Nanobody substitutions against repressor protein CI

A lysine, lying just ahead of a proline in a surface loop, was the landmark of this site on repressor protein CI from Enterobacterales. The binder was a nanobody of 122 residues. All structures were models, and every effect on binding was computed from them, with nothing measured.

Target sequence: MKKLSERLNHAMIEMGVSSQSELARRSGVQQSIISKILSGKNETSKFSGKLASALGISADWLINGVGSMLGSNGKELNKIDASLQVDVWDESGKTGDVVLWMEQLPKHFRAYIMKKSSGVAEAPAGAIVVVDPTAKPGNGELIVTKIHNEISTYRFLEGGNGLGFLEVDDSRIPLSEITDPSCILGVAEQIFVRKLRK

Starting nanobody: QVQLQESGGGLVQAGGSLRLSCAVSGSNFAWLTMGWYRQAPGKQREFVASIAGGGYTSYRDSVKGRFTISRDNAKNTVYLQMNSLKPEDTAVYYCNAEEKPSRGGRESIDYWGQGTQVTVSS

Folding the sequences together gives this model.
């Protein structure tokens, strides 16, 4: 394939990106620019890095036709994959497992997987709760805790002795006063929950 | 007003150990991120270790495995256990307390101790 337009079209087909609008959303490149590249009206390499990254292919191959479509892409994919990894922690500490996140997160963030439904609807069983372990919780924010060697998620409320309270959604359950902040593993920054069909 | 008082510095032979302490008053210690910094003569102050209220720790690469930061919330005290000391660890060690905002764009407030001298002889 001698032309950028041909390589881009080939890569879209092979990588299962069915539309220019989908590629635009994935790459941040305007659809009109993608259309011009595919028609051969725009041969600039300015956007090819973003397009190659969004497709999971070698930028060198896309731009210049050098190497294989997936050659240095294997290194590029592993590099992007590593940058999106979040370390999984549990009640015993760092597990050595990772989860792949939708965006790059700060390296110090930790993922906790809810083994049981917590007392809050945001974090049911199987939820992946990504925390900032260095953050101070604010009123109404969700936190991951380790209490009696059990990982769970609570809503944090300010007050009391200055350490605050743990709240669950059921208002009939009394607030639990925090006596030792070491039980707080971090402030929830993002939660992934799969919505199941009923 | 948050006040910090370091102790435990001194002279020690290379390969030896010291334990620094920093007592904290005037704030809710449990929500402070505590840290140790050091400054050798003619050099900029550098990060050594930190520990968040929930126990998350960070270390400068050059001290990982040799130094251990810990805190005792009941005594409002942070510790730095320094093992396998080297002459390049010689510096004034400063206790730091960082009061992070819970939310929003406000800056953290830093409090500093007076420093304690650590000297490692070869």
């Amino acid at each position: 394939m001698k032309k950028l337009s041909e390589r881009l079209n080939h890569a879209m087909i092979e990588m299962g990106v069915s539309s220019q609008s989908e590629l635009a959303r994935r790459s941040g490149v305007q659809q009109s620019i993608i259309s011009k590249i595919l028609s051969g009206k725009n041969e600039t390499s300015k956007f090819s890095g973003k397009l190659a990254s969004a497709l999971g292919i070698s930028a060198d191959w896309l731009i210049n036709g050098v190497g294989s479509m997936l050659g240095s892409n294997g290194k590029e994919l592993n590099k992007i994959d590593a940058s999106l990894q979040v370390d999984v922690w549990d009640e015993s500490g760092k597990t050595g497992d990772v989860v792949l996140w939708m965006e790059q997160l700060p390296k110090h963030f930790r993922a906790y997987i809810m083994k049981k439904s917590s007392g809050v609807a945001e974090a049911p069983a199987g939820a992946i709760v990504v925390v900032d372990p260095t953050a101070k919780p604010g009123n109404g924010e969700l936190i991951v805790t380790k209490i009696h060697n059990e990982i769970s998620t609570y809503r944090f409320l300010e007050g009391g002795n200055g350490l605050g309270f743990l709240e669950v959604d059921d208002s009939r359950i009394p607030l639990s006063e925090i006596t030792d902040p070491s039980c707080i593993l971090g402030v929830a920054e993002q939660i992934f929950v799969r919505k199941l069909r009923k | 007003q948050v006040q910090l008082q370091e102790s435990g510095g001194g002279l020690v032979q290379a390969g030896g150990s010291l334990r620094l302490s920093c007592a904290v008053s005037g704030s809710n210690f449990a929500w402070l991120t505590m840290g140790w910094y050091r400054q050798a003569p003619g050099k900029q102050r550098e990060f050594v270790a930190s520990i968040a209220g929930g126990g998350y720790t960070s270390y400068r690469d050059s001290v990982k495995g040799r130094f251990t930061i810990s805190r005792d919330n009941a005594k409002n005290t942070v510790y730095l256990q320094m093992n396998s000391l080297k002459p390049e660890d010689t510096a004034v060690y400063y206790c730091n307390a960082e009061e992070k905002p819970s939310r929003g764009g406000r800056e953290s407030i830093d409090y500093w101790g007076q420093g304690t001298q650590v000297t490692v002889s070869s």

Numbering runs sequentially along each chain, without an antibody scheme. Each variant was made from the incumbent, the best design up to that point, and compared with it. Substitutions were always in the nanobody.

1. The first variant was p.Trp31Val in CDR1. Trp31 had rested against target Lys136, Pro137, Phe156, Leu163, Pro181 and Ile184 and hydrogen-bonded to the backbone of Gly162. Predicted affinity was far lower, and the starting design stayed. No reliable binding mode emerged, probably because valine could neither cover that largely nonpolar patch nor offer a side-chain hydrogen bond.

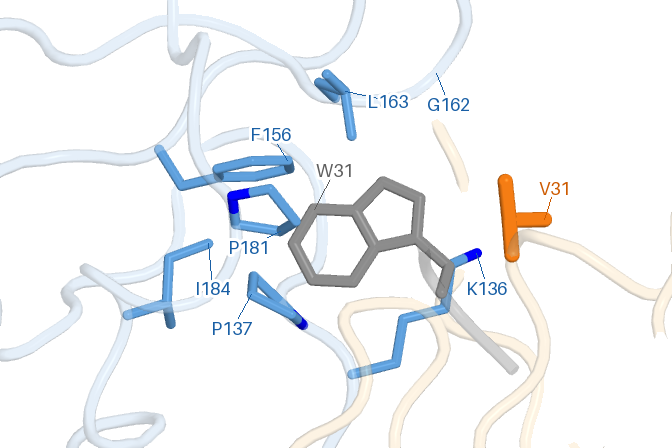
Close-up of p.Trp31Val, old side chain gray and new one orange, with target residues including Pro137, Phe156 and Leu163 in blue. In every panel, a dashed line is a polar contact in that particular model; the text counts only contacts that most of the models share.

2. Next came p.Asn28Ser and p.Ala30Met in CDR1, with p.Ser102Leu in CDR3. Asn28 had hydrogen-bonded to the target's Gly162 backbone, Ala30 had lain against its Pro181, and Ser102 had grazed its Lys136 to Gly138, Glu141 and Glu158. The set was rejected with much lower predicted affinity. The complex could not be modelled with confidence. Crowding by methionine or leucine was plausible, but no single substitution could be blamed.

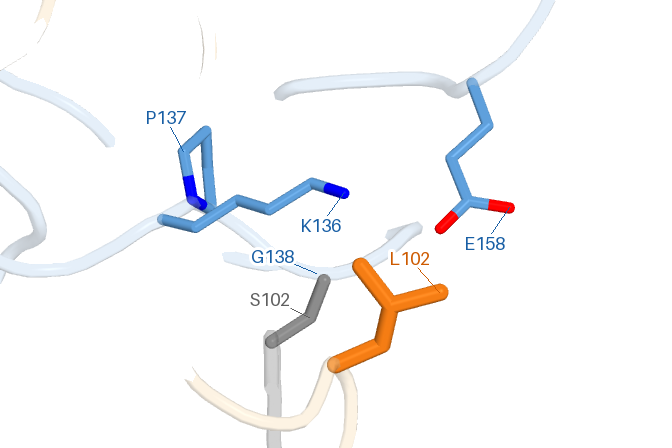
Position 102 in p.Ser102Leu, beside target Lys136, Pro137, Gly138 and Glu158.

3. This variant paired p.Gly53Ser in CDR2 with p.Asp110Asn in CDR3. Gly53 had only brushed target Pro181 and Ser182, and Asp110 had no lasting contact. Predicted affinity rose, making this the incumbent. Neither position gained a contact, and the nanobody's Asn28 lost its hydrogen bond, so the contacts did not explain the gain.

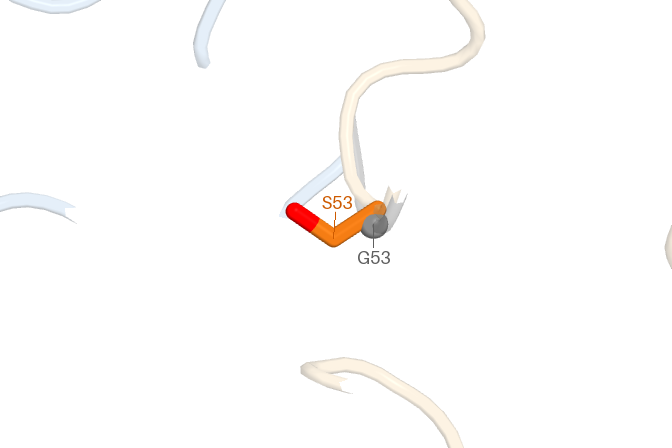
The p.Gly53Ser substitution, with no target residue near enough to draw.

4. In CDR3, p.Lys100Asn replaced a lysine that hydrogen-bonded to the backbone of target Thr134. The result was far lower predicted affinity, and the lysine was kept. The variant had no dependable pose. Asparagine can donate hydrogen bonds too, but it was probably too short to reach, and it lacked the charge.

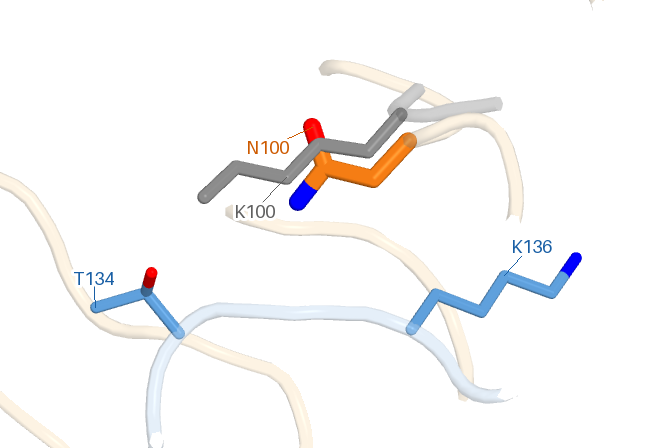
Target Thr134 and Lys136 beside p.Lys100Asn.

5. With p.Ser53Ala, a hydroxyl was removed from a residue that skimmed target Pro181 and Ser182. Higher predicted affinity made this the new incumbent. Alanine kept the same faint contacts. A methyl group may have suited the spot better than an unpartnered hydroxyl, though the contacts showed no cause.

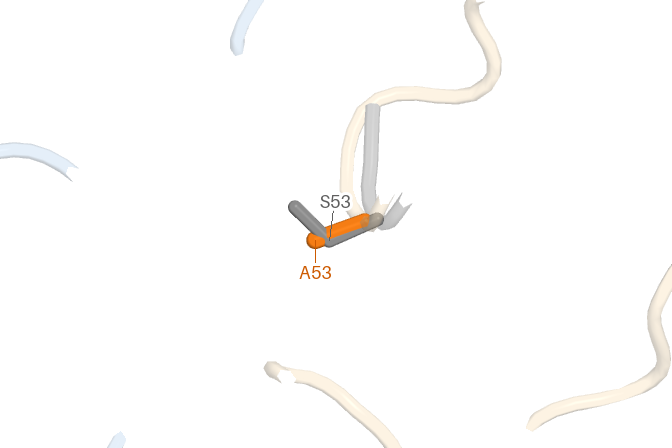
A view of p.Ser53Ala, with no target residue within drawing range.

6. Here p.Asn28Lys, p.Tyr56Met and p.Ser102Lys changed all three CDRs. Tyr56 had lain against target His108, Arg110, Pro133 and Thr134. Asn28 had been marginally in touch with target Asn161 to Leu163, and Ser102 with Lys136 to Gly138 and Glu158. Predicted affinity fell sharply, and the incumbent held. No convincing complex formed in the models. Losing the aromatic ring or adding positive charge near target Lys136 could each have contributed.

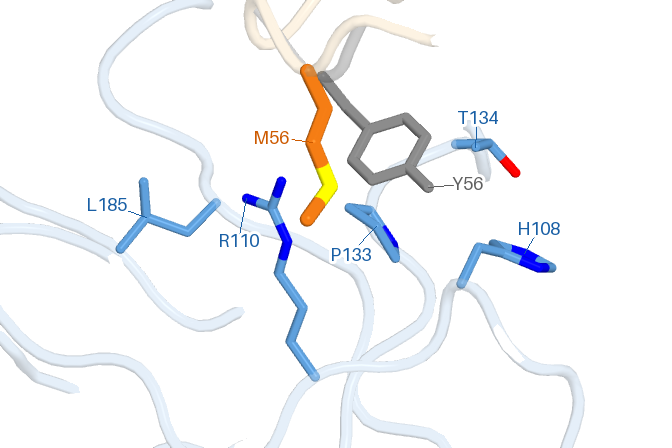
The p.Tyr56Met variant laid onto the earlier pose, with target His108, Arg110, Pro133, Thr134 and Leu185.

7. This variant combined p.Gly54Asn, p.Glu99Asp and p.Ser102Pro. Gly54 had grazed target Pro181, Ser182 and Ile184, Glu99 had no persistent partner, and Ser102 had its light contacts around target Gly138. Predicted affinity was essentially unchanged, so none was carried forward. Asn54 hydrogen-bonded to the target backbone at Pro133 and Ile184, Asp99 just reached target Lys136, and Pro102 sat against target Gly138. Any benefit from these contacts may have been offset, perhaps by proline constraining the loop.

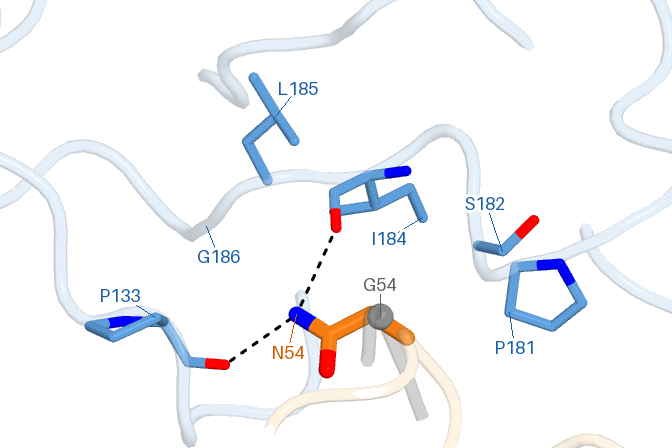
Close-up of p.Gly54Asn among target residues including Pro133, Pro181 and Ile184.

8. Then p.Tyr56Glu was joined with p.Arg103Lys. Tyr56 had covered target His108, Arg110, Pro133 and Thr134, while Arg103 had leaned on target Glu141 and formed salt bridges with it and Glu189. The pair gave lower predicted affinity and was dropped. Glu56 found no stable contact, even with target Arg110. Lys103 lay against target Glu141, Val187 and Glu189 and hydrogen-bonded to the Ala188 backbone, but made no salt bridge.

The nanobody also shifted. Its Trp31 and Pro101 gained hydrogen bonds to the target backbone at Leu163 and Lys136, respectively, while Ala30 left target Pro181, Trp31 left Lys136 and Lys100 lost its bond to Thr134. The new bonds apparently did not repay the losses.

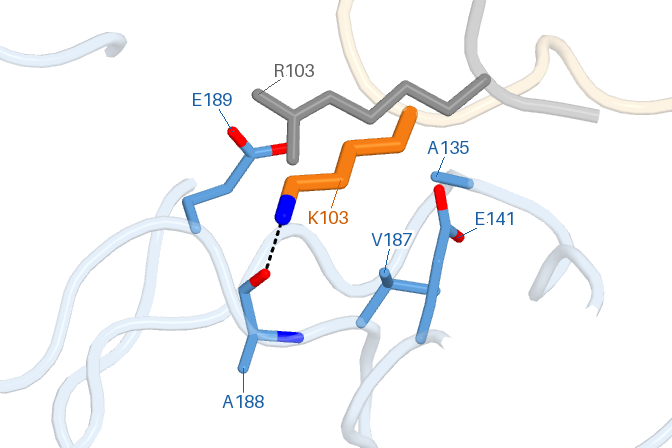
The p.Arg103Lys substitution with target Ala135, Glu141, Val187, Ala188 and Glu189.

9. On its own, p.Gly54Arg put a long, charged side chain where glycine had lightly met target Pro181, Ser182 and Ile184. Predicted affinity was much lower, leaving the incumbent in place. No trustworthy pose was found. Since asparagine had fitted here, arginine's bulk or charge was a likelier problem than the loss of glycine.

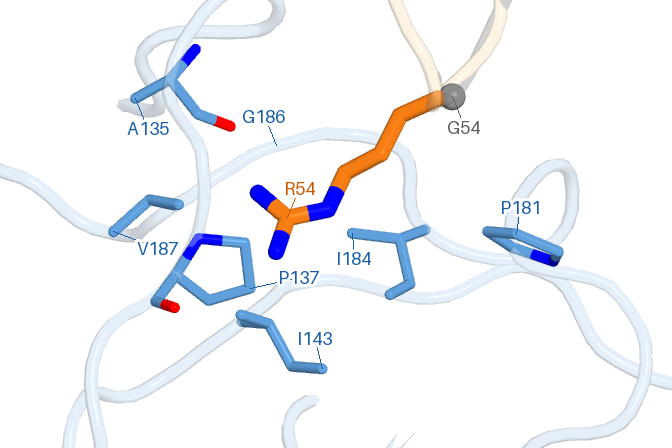
The p.Gly54Arg variant laid onto the earlier pose, with target residues including Pro137, Ile143, Ile184 and Val187.

10. This variant carried p.Ala30Thr, p.Gly54Asn and p.Glu99Asp. Ala30 had rested on target Pro181, Gly54 had skimmed Pro181, Ser182 and Ile184, and Glu99 had no steady partner. Predicted affinity was higher, and all three entered the incumbent. Thr30 reached target Leu163 as well as Pro181. Asn54 bonded to the target backbone at Pro133 and Ile184 and nestled against Ile184, while Asp99 lightly touched target Lys136. The difference from variant 7 could have come from gaining Thr30, retaining Ser102, or both.

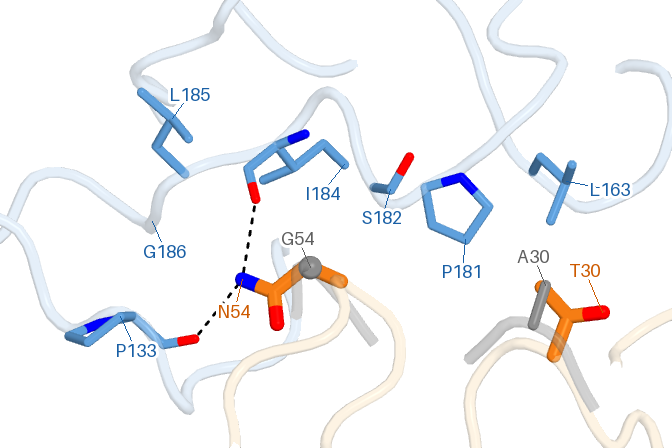
Substitutions p.Gly54Asn and p.Ala30Thr, with target residues including Pro133, Leu163, Pro181 and Ile184.

11. In CDR3, p.Pro101Gly replaced a proline in slight contact with target Lys136. The incumbent changed again, as predicted affinity went up. Glycine had the same slight contact, and the nanobody's Asn54 no longer packed against target Ile184. A freer backbone may have let the loop settle better, but the contacts at position 101 gave no explanation.

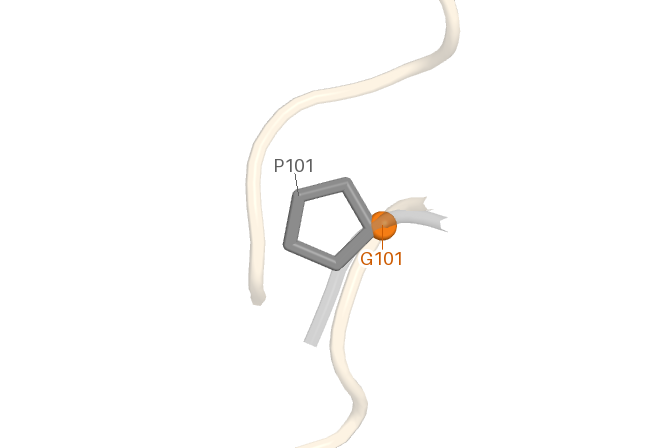
Close-up of p.Pro101Gly, with no target residue close enough to appear.

12. Next, p.Tyr56Leu accompanied p.Ser102Asn. Tyr56 had spanned target Arg110, Pro133 and Thr134, and Ser102 had brushed target Lys136 to Gly138 and Glu141. With far lower predicted affinity, neither was kept. Leu56 retained only target Pro133, and Asn102 lay against Gly138. Leucine probably could not replace a flat ring next to an arginine, although Asn102 might have shared the blame.

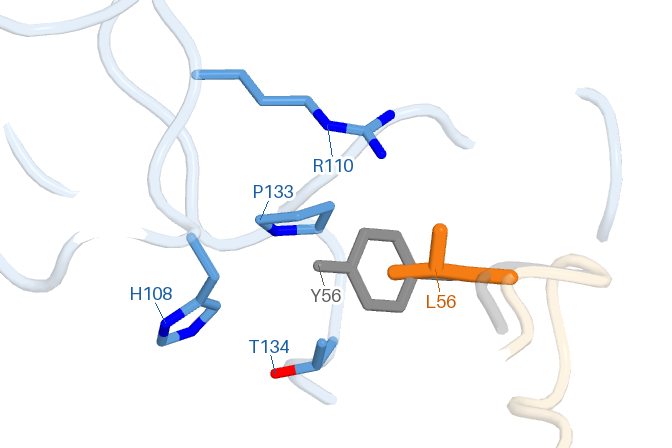
Target His108, Arg110, Pro133 and Thr134 around p.Tyr56Leu.

13. This variant brought together p.Thr30Met, p.Tyr56Trp and p.Asp99Gln. Thr30 had sat against target Leu163 and Pro181, and Tyr56 against Arg110, Pro133 and Thr134. Asp99 by now formed a salt bridge with target Lys136. Predicted affinity dropped steeply, and the incumbent remained. The models gave no secure placement. Two larger side chains and a lost negative charge were all plausible causes.

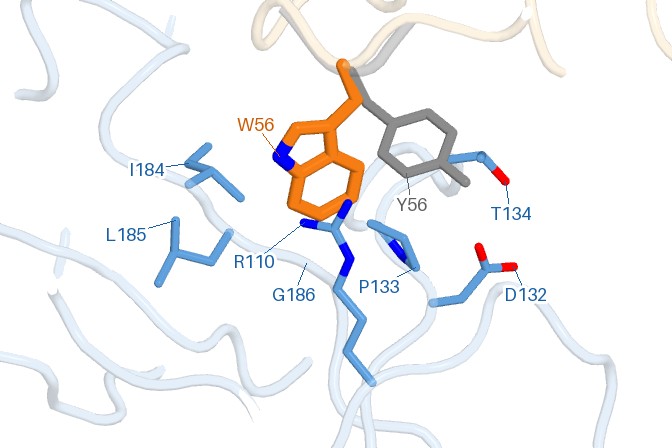
The p.Tyr56Trp variant laid onto the earlier pose, with target residues including Arg110, Pro133 and Thr134.

14. Here the substitutions were p.Trp31Phe, p.Ala53Thr and p.Gly101Pro. Trp31 had covered target Lys136, Pro137, Phe156, Leu163 and Pro181 and bonded to the Gly162 backbone. Ala53 had grazed target Pro181 and Ser182, and Gly101 target Lys136. The set was discarded for much lower predicted affinity. Its pose was unresolved. Phenylalanine lacked the indole's size and hydrogen-bond donor, but restoring proline also undid an earlier gain, and threonine's effect was unknown.

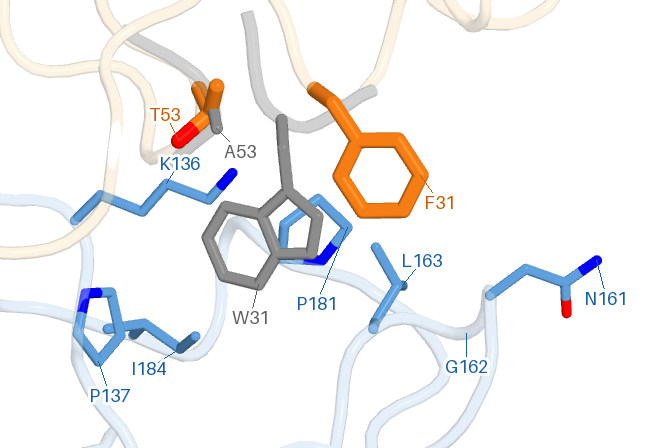
Substitutions p.Trp31Phe and p.Ala53Thr, with target residues including Pro137, Gly162, Leu163 and Pro181.

15. The substitution p.Lys100Asn was repeated on the newer incumbent, where the lysine bonded to the target's Thr134 backbone and also lay along its Lys136. Predicted affinity was again far lower, and lysine stayed. Asn100 only skimmed target Lys136 and had no bond to Thr134, supporting the inference that reach mattered.

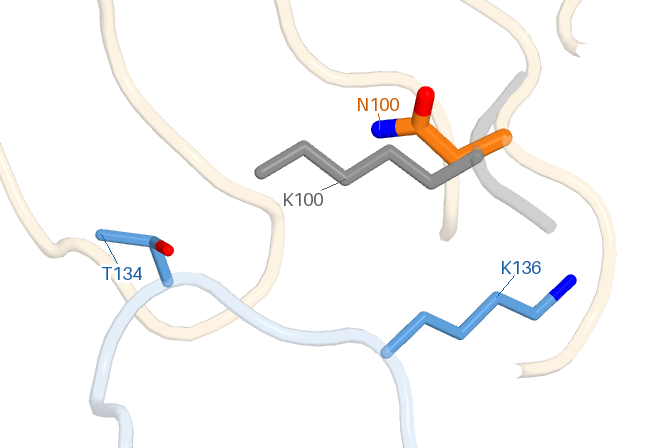
Close-up of p.Lys100Asn next to target Thr134 and Lys136.

The best design overall was variant 11, with a confidently modelled interface and far higher predicted affinity than the start. It carried p.Ala30Thr, p.Gly53Ala, p.Gly54Asn, p.Glu99Asp, p.Pro101Gly and p.Asp110Asn.

Final nanobody: QVQLQESGGGLVQAGGSLRLSCAVSGSNFTWLTMGWYRQAPGKQREFVASIAANGYTSYRDSVKGRFTISRDNAKNTVYLQMNSLKPEDTAVYYCNAEDKGSRGGRESINYWGQGTQVTVSS

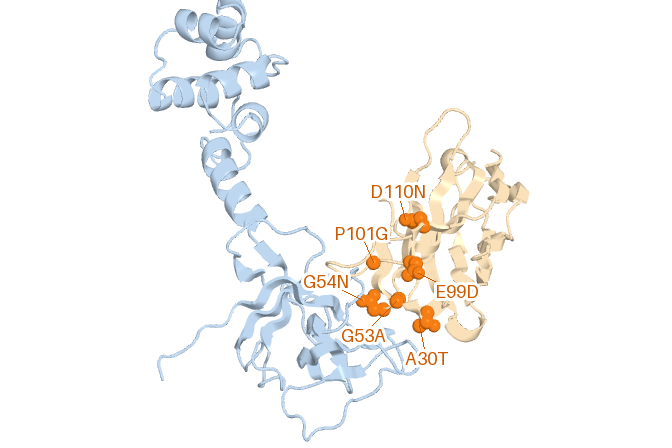
The whole final complex, target pale blue and nanobody pale orange, with side chains that differ from the start as orange spheres.

For this target, the predictions most clearly favored two nanobody residues: Trp31, covering the target's Pro137, Phe156, Leu163 and Pro181 while bonding to the Gly162 backbone, and Lys100, long enough to reach its Thr134 backbone. They also favored Tyr56 against target Arg110, Pro133 and Thr134, and Arg103 between target Glu141 and Glu189, though neither was changed alone. Alanine at nanobody position 53 and glycine at 101 each helped individually. The compact Thr30, the backbone-bonding Asn54 and the acidic Asp99, facing target Lys136, were favored as a group.

The predictions argued against shrinking nanobody residues 31 or 100 and against arginine at 54, and less directly against methionine at 30 or replacing Tyr56. More positive charge near target Lys136 also looked risky, though it was never tested alone, since the nanobody's Arg106 already placed a like charge there.